Engineer: The target is an alpha/beta hydrolase, with this sequence: MRFFSGFCFKNEEALFEPYLIKSAFCVAGFSYGAIQAFEYAFTCKERIDTLQLFSPAFFGDKNAKFKKLQTLSFTKNSDAYTQNFMQNCAYPSTFDMQPFFKKGSIEELSELLHYTWDEAHLRSLQERGVNIEVYIGEDDAIINALHVKDFFIPFATVYYLKKVGHILKN

The starting minibinder is: MEYEKMFAIDALGVTFTVVEDIDEDKKTVVVNVFPSGEPTEEELDILFEELRKIRREYVRRNYDIKFIIHLGGEEYEVAVG

The predicted pose of the binder on its target:
């Protein structure tokens, strides 16, 4: 299987061990990495049976002002932005995020904020026989869990996990 | 662990949104079905064929399962054989 890491993350596939499908035909990604996993699966010519999207980055429900303030905040003080971001990823858990931390870039942040999930591309994957799974935490402080759930139900099996946040951990 | 597993079944002119409310500790599942409109008999036949597959899988895993179809603001518990 291939795993794509999230913004500011490294080696976090270990957090998703209970859900990961360990197969040569599985592609998986977390948050920003879910976007990369989807784009890889859509363009890849090799066999893919399952695409697992963990807490996919989804900001199409946010306006331009929100996105501009995020990138400006990162530019002004990326360390403070990143620390707050990682704290929100851990919420509501008290899990120690430090082993999984990798400083992200403004380019990655801008890309994830402005990415639009293409419904035709999602449907194309379904038609190729790819099983799309989406895992969402009820208490996610990074993305709107209800909006993401509603968006993906037509294209995927959605696992809506109670009492956990962005890293799907309590 | 408690979670919801959700997906859509496209059946001709209607879509059935399926929400499985799962409690792994109690080994129980409640399957709630939400049609996008009033289903025909043929569309219900398609739905029930899929529900039987769901039932078989959960019964194999020793779960207690029940099915509820939501029509016109009412809940109908149904037997799936």

Analyst: All structures and binding effects here are computed, not measured.

Engineer: Is M6L+A8V+D45S likely to hurt the interaction?

Analyst: No, it is predicted to help, so all three carry forward. On the binder's first strand, Leu6 keeps methionine's backbone hydrogen bond to target Val158 and its packing against Lys149, Ile153 and Val158, but leaves Tyr160. Binder Glu4 gains a salt bridge to target Lys149, perhaps because the shorter leucine makes room. Val8 only grazes target Ile153, and helical Ser45 makes no steady contact.

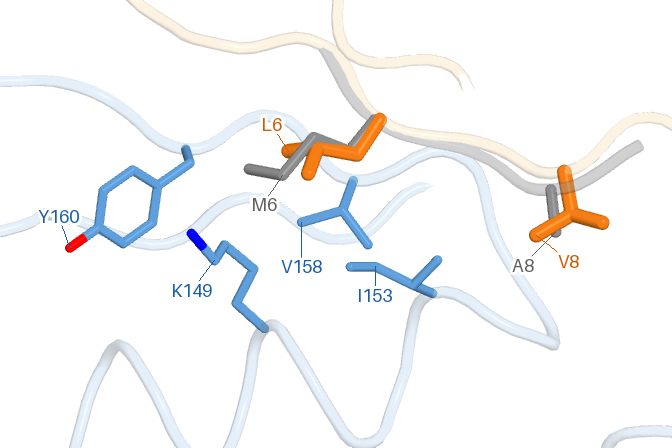
M6L and A8V near target Lys149, Ile153, Val158 and Tyr160, with old side chains gray, new ones orange and target residues blue. Dashes in these pictures mark polar contacts in a single prediction; the text counts only contacts that most of the models share.

Engineer: How would M1F+D10R change engagement with the target?

Analyst: It strengthens predicted engagement, and both are kept. Asp10 had no steady contact, whereas the longer Arg10 hydrogen-bonds to the backbone of target Pro154, despite lying near the target's positive Arg123. Phe1, like methionine, just brushes target Tyr19 and Leu161. The new bond is a plausible cause, though neither mutation is tested alone.

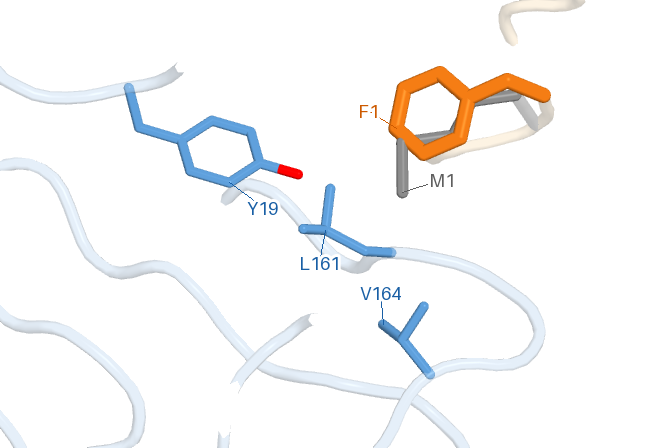
M1F with target Tyr19, Leu161 and Val164.

Engineer: What does E2K+V8I+T17R do to the strength of the complex?

Analyst: It weakens the modelled complex. Binder Lys2 keeps the backbone bond and packing with target Lys162, but puts two positive charges together, which may cost something. Ile8 packs against target Ile153 as valine did, while Arg17, on the second strand, loses threonine's faint touch there.

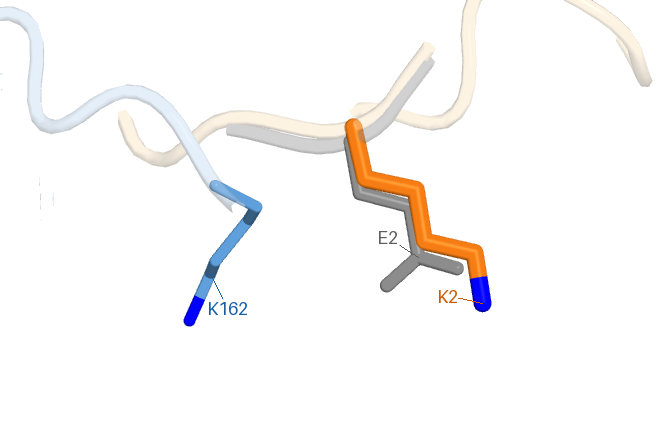
E2K beside target Lys162.

Engineer: How would you describe the impact of L6I+F7R+R10I on binding?

Analyst: Strongly negative, by prediction. Binder Ile10 cannot make arginine's side-chain bond to target Pro154. Ile6 retains leucine's contacts, and Arg7 grazes target Thr157 but no longer Ala156. The lost bond may contribute, but the contacts hardly explain so large a drop.

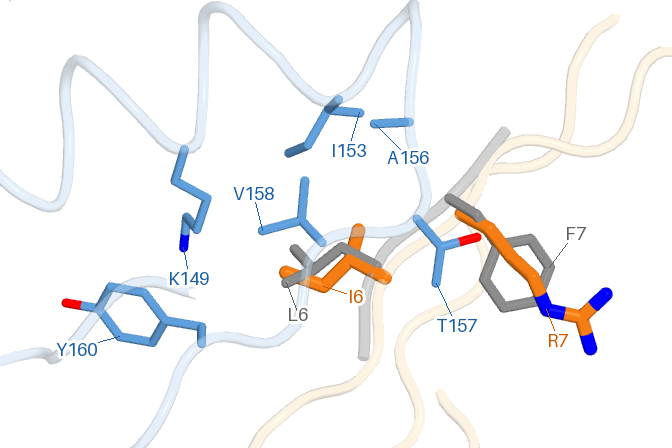
L6I and F7R with target Lys149, Ile153, Ala156, Thr157 and Val158.

Engineer: Would Y3E+K5I+V8M harm the interaction?

Analyst: Yes, it likely hurts badly, and no reliable bound arrangement emerges. Binder Tyr3 packed against target Tyr159 and Leu161, Lys5 against Thr157 and Tyr159, and Val8 against Ile153. Replacing an aromatic ring with a charge on that hydrophobic patch is a reasonable suspect, but there are no new contacts to judge by.

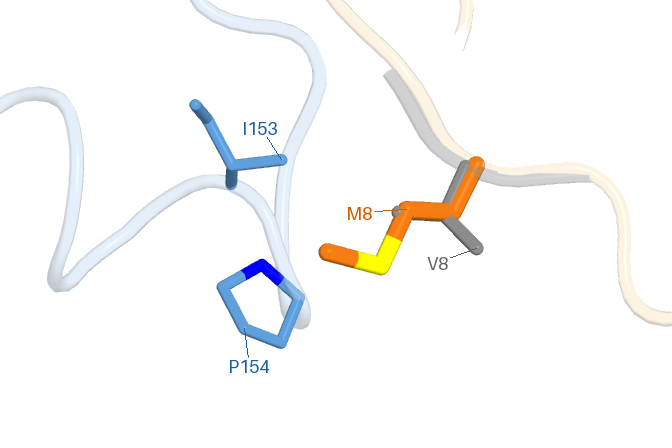
V8M laid onto the earlier design's pose, near target Ile153 and Pro154.

Engineer: How would T15I+G81R affect engagement?

Analyst: It is expected to strengthen it, making this the best design so far. Neither binder position touches the target steadily, before or after, so contacts don't explain the gain. Isoleucine might stabilize the second strand, where position 15 sits; Arg81 is at the chain's end.

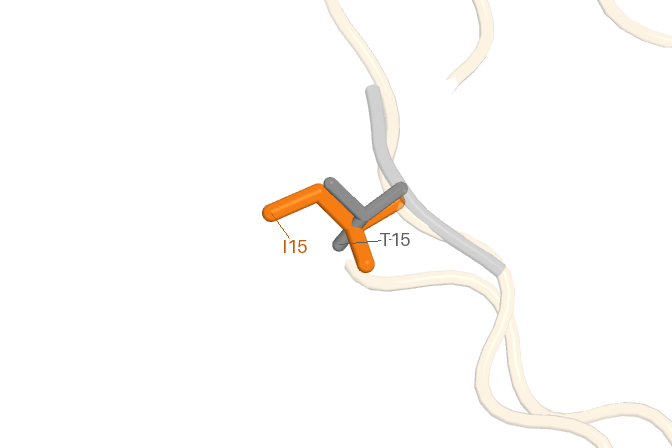
T15I, with no target residue close enough to draw.

Engineer: What does E2D+Y3I+K5E do to the complex?

Analyst: It weakens it in the prediction. The binder's shorter Asp2 keeps its backbone bond to target Lys162 but loses the packing. Ile3 gives up the ring's packing on Tyr159 and Leu161, leaving only glancing contacts. Glu5 still lies against target Thr157 and Tyr159, and binder Phe7 now packs on Thr157, apparently without making up the loss.

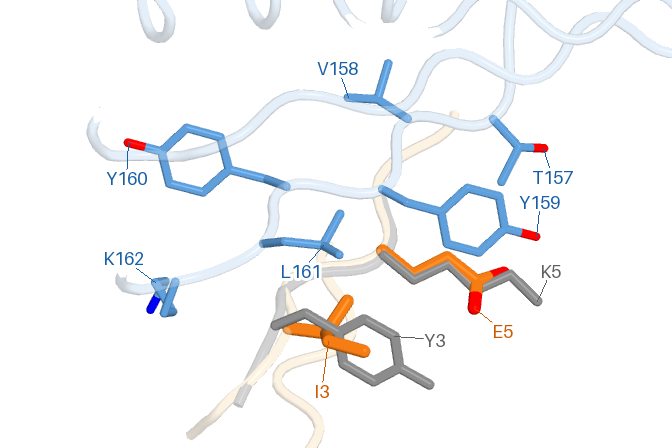
K5E and Y3I along target residues Thr157 to Lys162.

Engineer: What is the impact of L6M+V8A+R81G?

Analyst: Most likely very negative. All three restore starting residues. Binder Met6 trades target Val158 packing for Tyr160, Glu4 loses its salt bridge to target Lys149, and Glu2 stops packing on target Lys162. Ala8 still skims target Ile153 and Pro154, and position 81 stays out of contact. The lost salt bridge may be part of the cost.

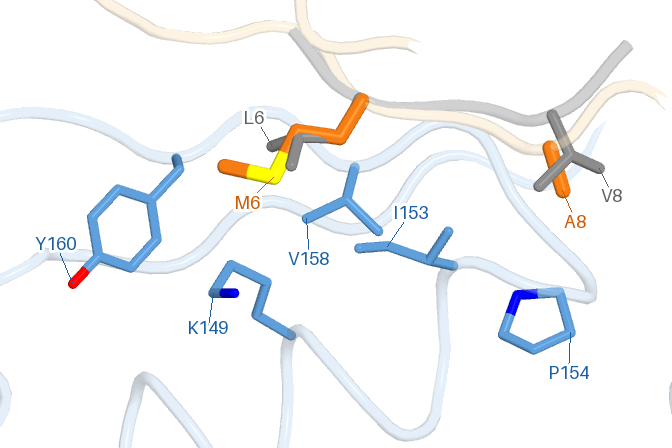
L6M and V8A with target Lys149, Ile153, Pro154, Val158 and Tyr160.

Engineer: Is E2M+R10M likely to be harmful?

Analyst: Yes, predicted binding falls. Binder Met2 preserves the contacts with target Lys162 but lacks a complementary charge. Met10 has no hydrogen-bond donor in its side chain, and the link to target Pro154 disappears. Either change could be responsible.

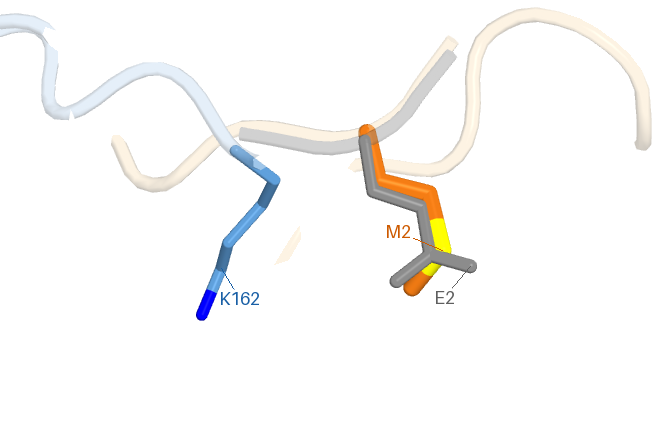
E2M beside target Lys162.

Engineer: How would E2G+Y3F+L6G change engagement?

Analyst: It weakens modelled engagement. Both binder glycines keep their backbone bonds, but Gly2 loses packing on target Lys162, and Gly6 on Lys149, Ile153 and Val158. Phe3 packs as tyrosine did, and binder Asp21 gains a salt bridge to target Lys162. Backbone pairing seems to need side-chain support, and glycine's flexibility may also loosen the strand.

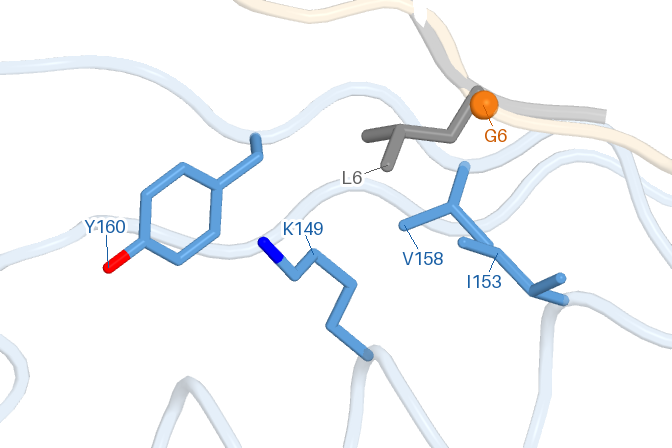
L6G with target Lys149, Ile153, Val158 and Tyr160.

Engineer: What does K5W+L6M+F7N do to the strength of the complex?

Analyst: It is predicted to weaken it greatly, leaving no trustworthy binding pose. Binder Lys5 and Leu6 packed around the target's Thr157 to Tyr159 stretch, with Phe7 lightly touching nearby. Tryptophan may be too bulky, and asparagine suits strands poorly, but the blame cannot be divided.

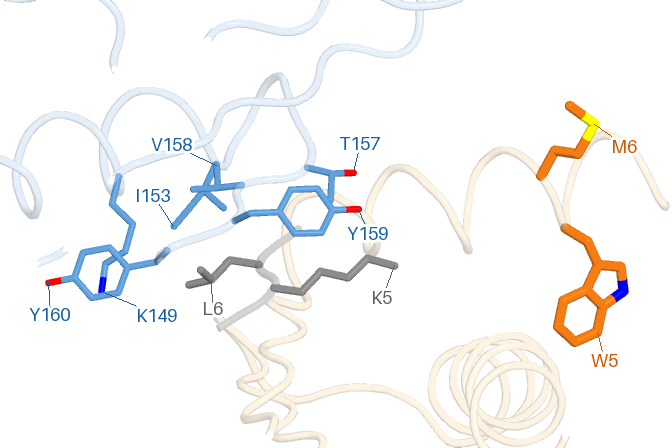
L6M and K5W laid onto the earlier design's pose, near target Lys149, Ile153 and Thr157 to Tyr160.

Engineer: How would you describe the effect of F1L+L6M?

Analyst: Negative, most likely. Binder Leu1 grazes target Tyr19 just as phenylalanine did. Met6 keeps leucine's contacts and adds target Tyr160, yet binder Glu4 again loses its salt bridge to Lys149. That recurrence suggests methionine's extra reach interferes with the charge pair.

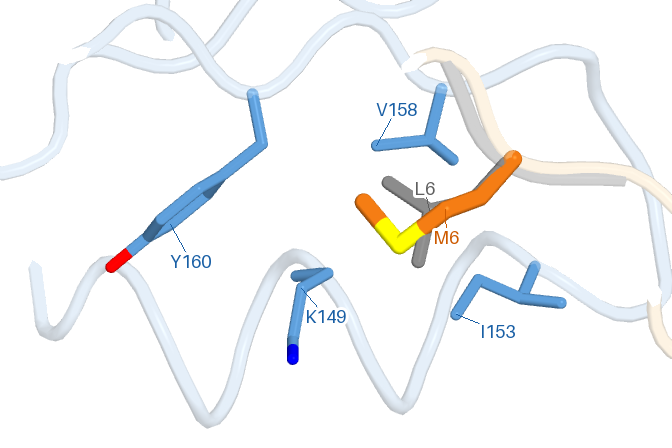
L6M with target Lys149, Ile153, Val158 and Tyr160.

Engineer: Would Y3F+L12K+V59K hurt the interaction?

Analyst: No, predicted binding stays about the same, and the best design so far stands. Binder Phe3 still packs against target Tyr159 and Leu161, suggesting that tyrosine's hydroxyl is dispensable. Position 12, in a loop, and position 59, in the helix, make no steady target contact either way.

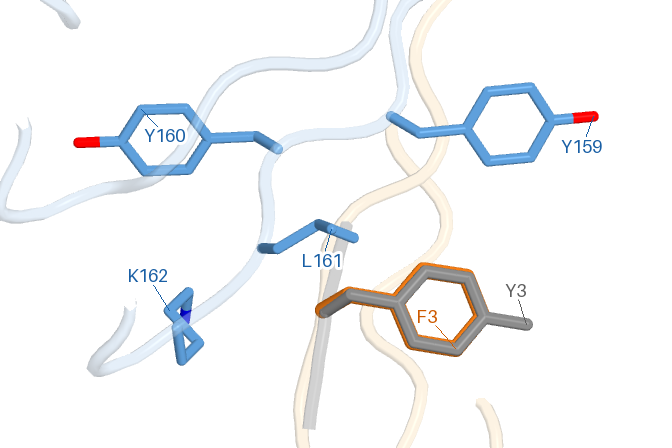
Y3F with target Tyr159, Tyr160, Leu161 and Lys162.

Engineer: How would E2Y+Y3W alter engagement?

Analyst: It is expected to weaken it. Binder Tyr2 keeps the contacts with target Lys162, and Trp3 those with Tyr159 and Leu161, so no lost contact explains this. The missing negative charge or a poorer fit of the larger rings might.

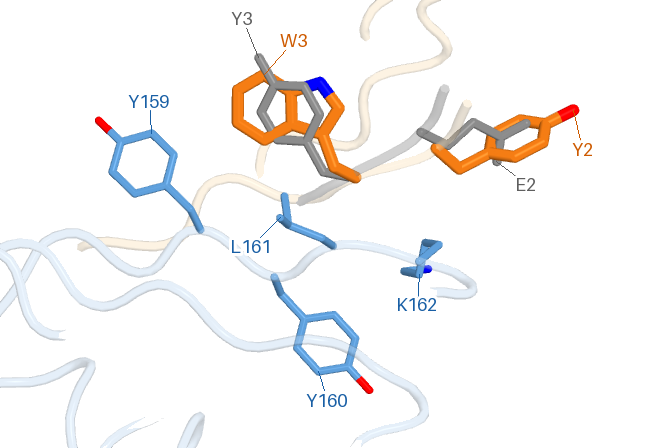
Y3W and E2Y near target Tyr159, Leu161 and Lys162.

Engineer: What does E2F+E4R do to the complex?

Analyst: It sharply weakens the computed complex. Binder Arg4 keeps the backbone bond to target Tyr160, but loses the Lys149 salt bridge and the packing on Tyr160 and Lys162. Phe2 loses its backbone bond to Lys162, though Phe7 gains packing on target Thr157. Removing two acids and adding a positive charge near two target lysines probably causes repulsion.

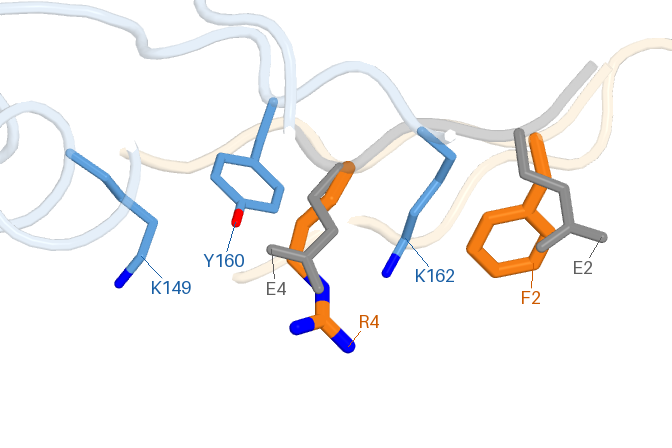
E4R and E2F with target Lys149, Tyr160 and Lys162.

Engineer: Which design comes out best overall?

Analyst: The one carrying M1F+M6L+A8V+D10R+T15I+D45S+G81R, predicted to bind far better than the start, with a confidently modelled interface. Its sequence is: FEYEKLFVIRALGVIFTVVEDIDEDKKTVVVNVFPSGEPTEEELSILFEELRKIRREYVRRNYDIKFIIHLGGEEYEVAVR

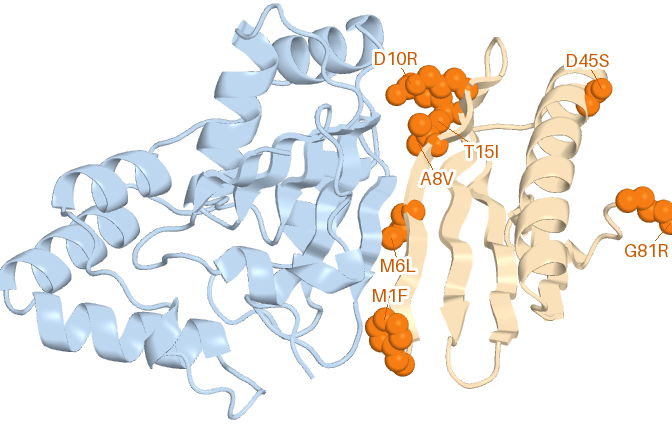
The final complex, with the target pale blue, the binder pale orange and side chains that differ from the start as orange spheres.

Engineer: What does this target want from a binder?

Analyst: The predictions favor a strand whose positions 2, 4 and 6 pair backbone to backbone with target Lys162, Tyr160 and Val158. They prefer glutamate at 2 and 4, by the target's lysines, and tyrosine or phenylalanine at 3, against Tyr159 and Leu161. The best design also has lysine at 5 along Thr157 and Tyr159, leucine at 6 against Lys149, Ile153 and Val158, and arginine at 10 reaching the Pro154 backbone.

They disfavor positive charge at 2 or 4, glycine in the pairing strand, methionine at 6, tryptophan at 3 or 5, and losing the ring at 3 or the hydrogen-bond donor at 10. Because every variant combines mutations, each single-position preference remains an inference.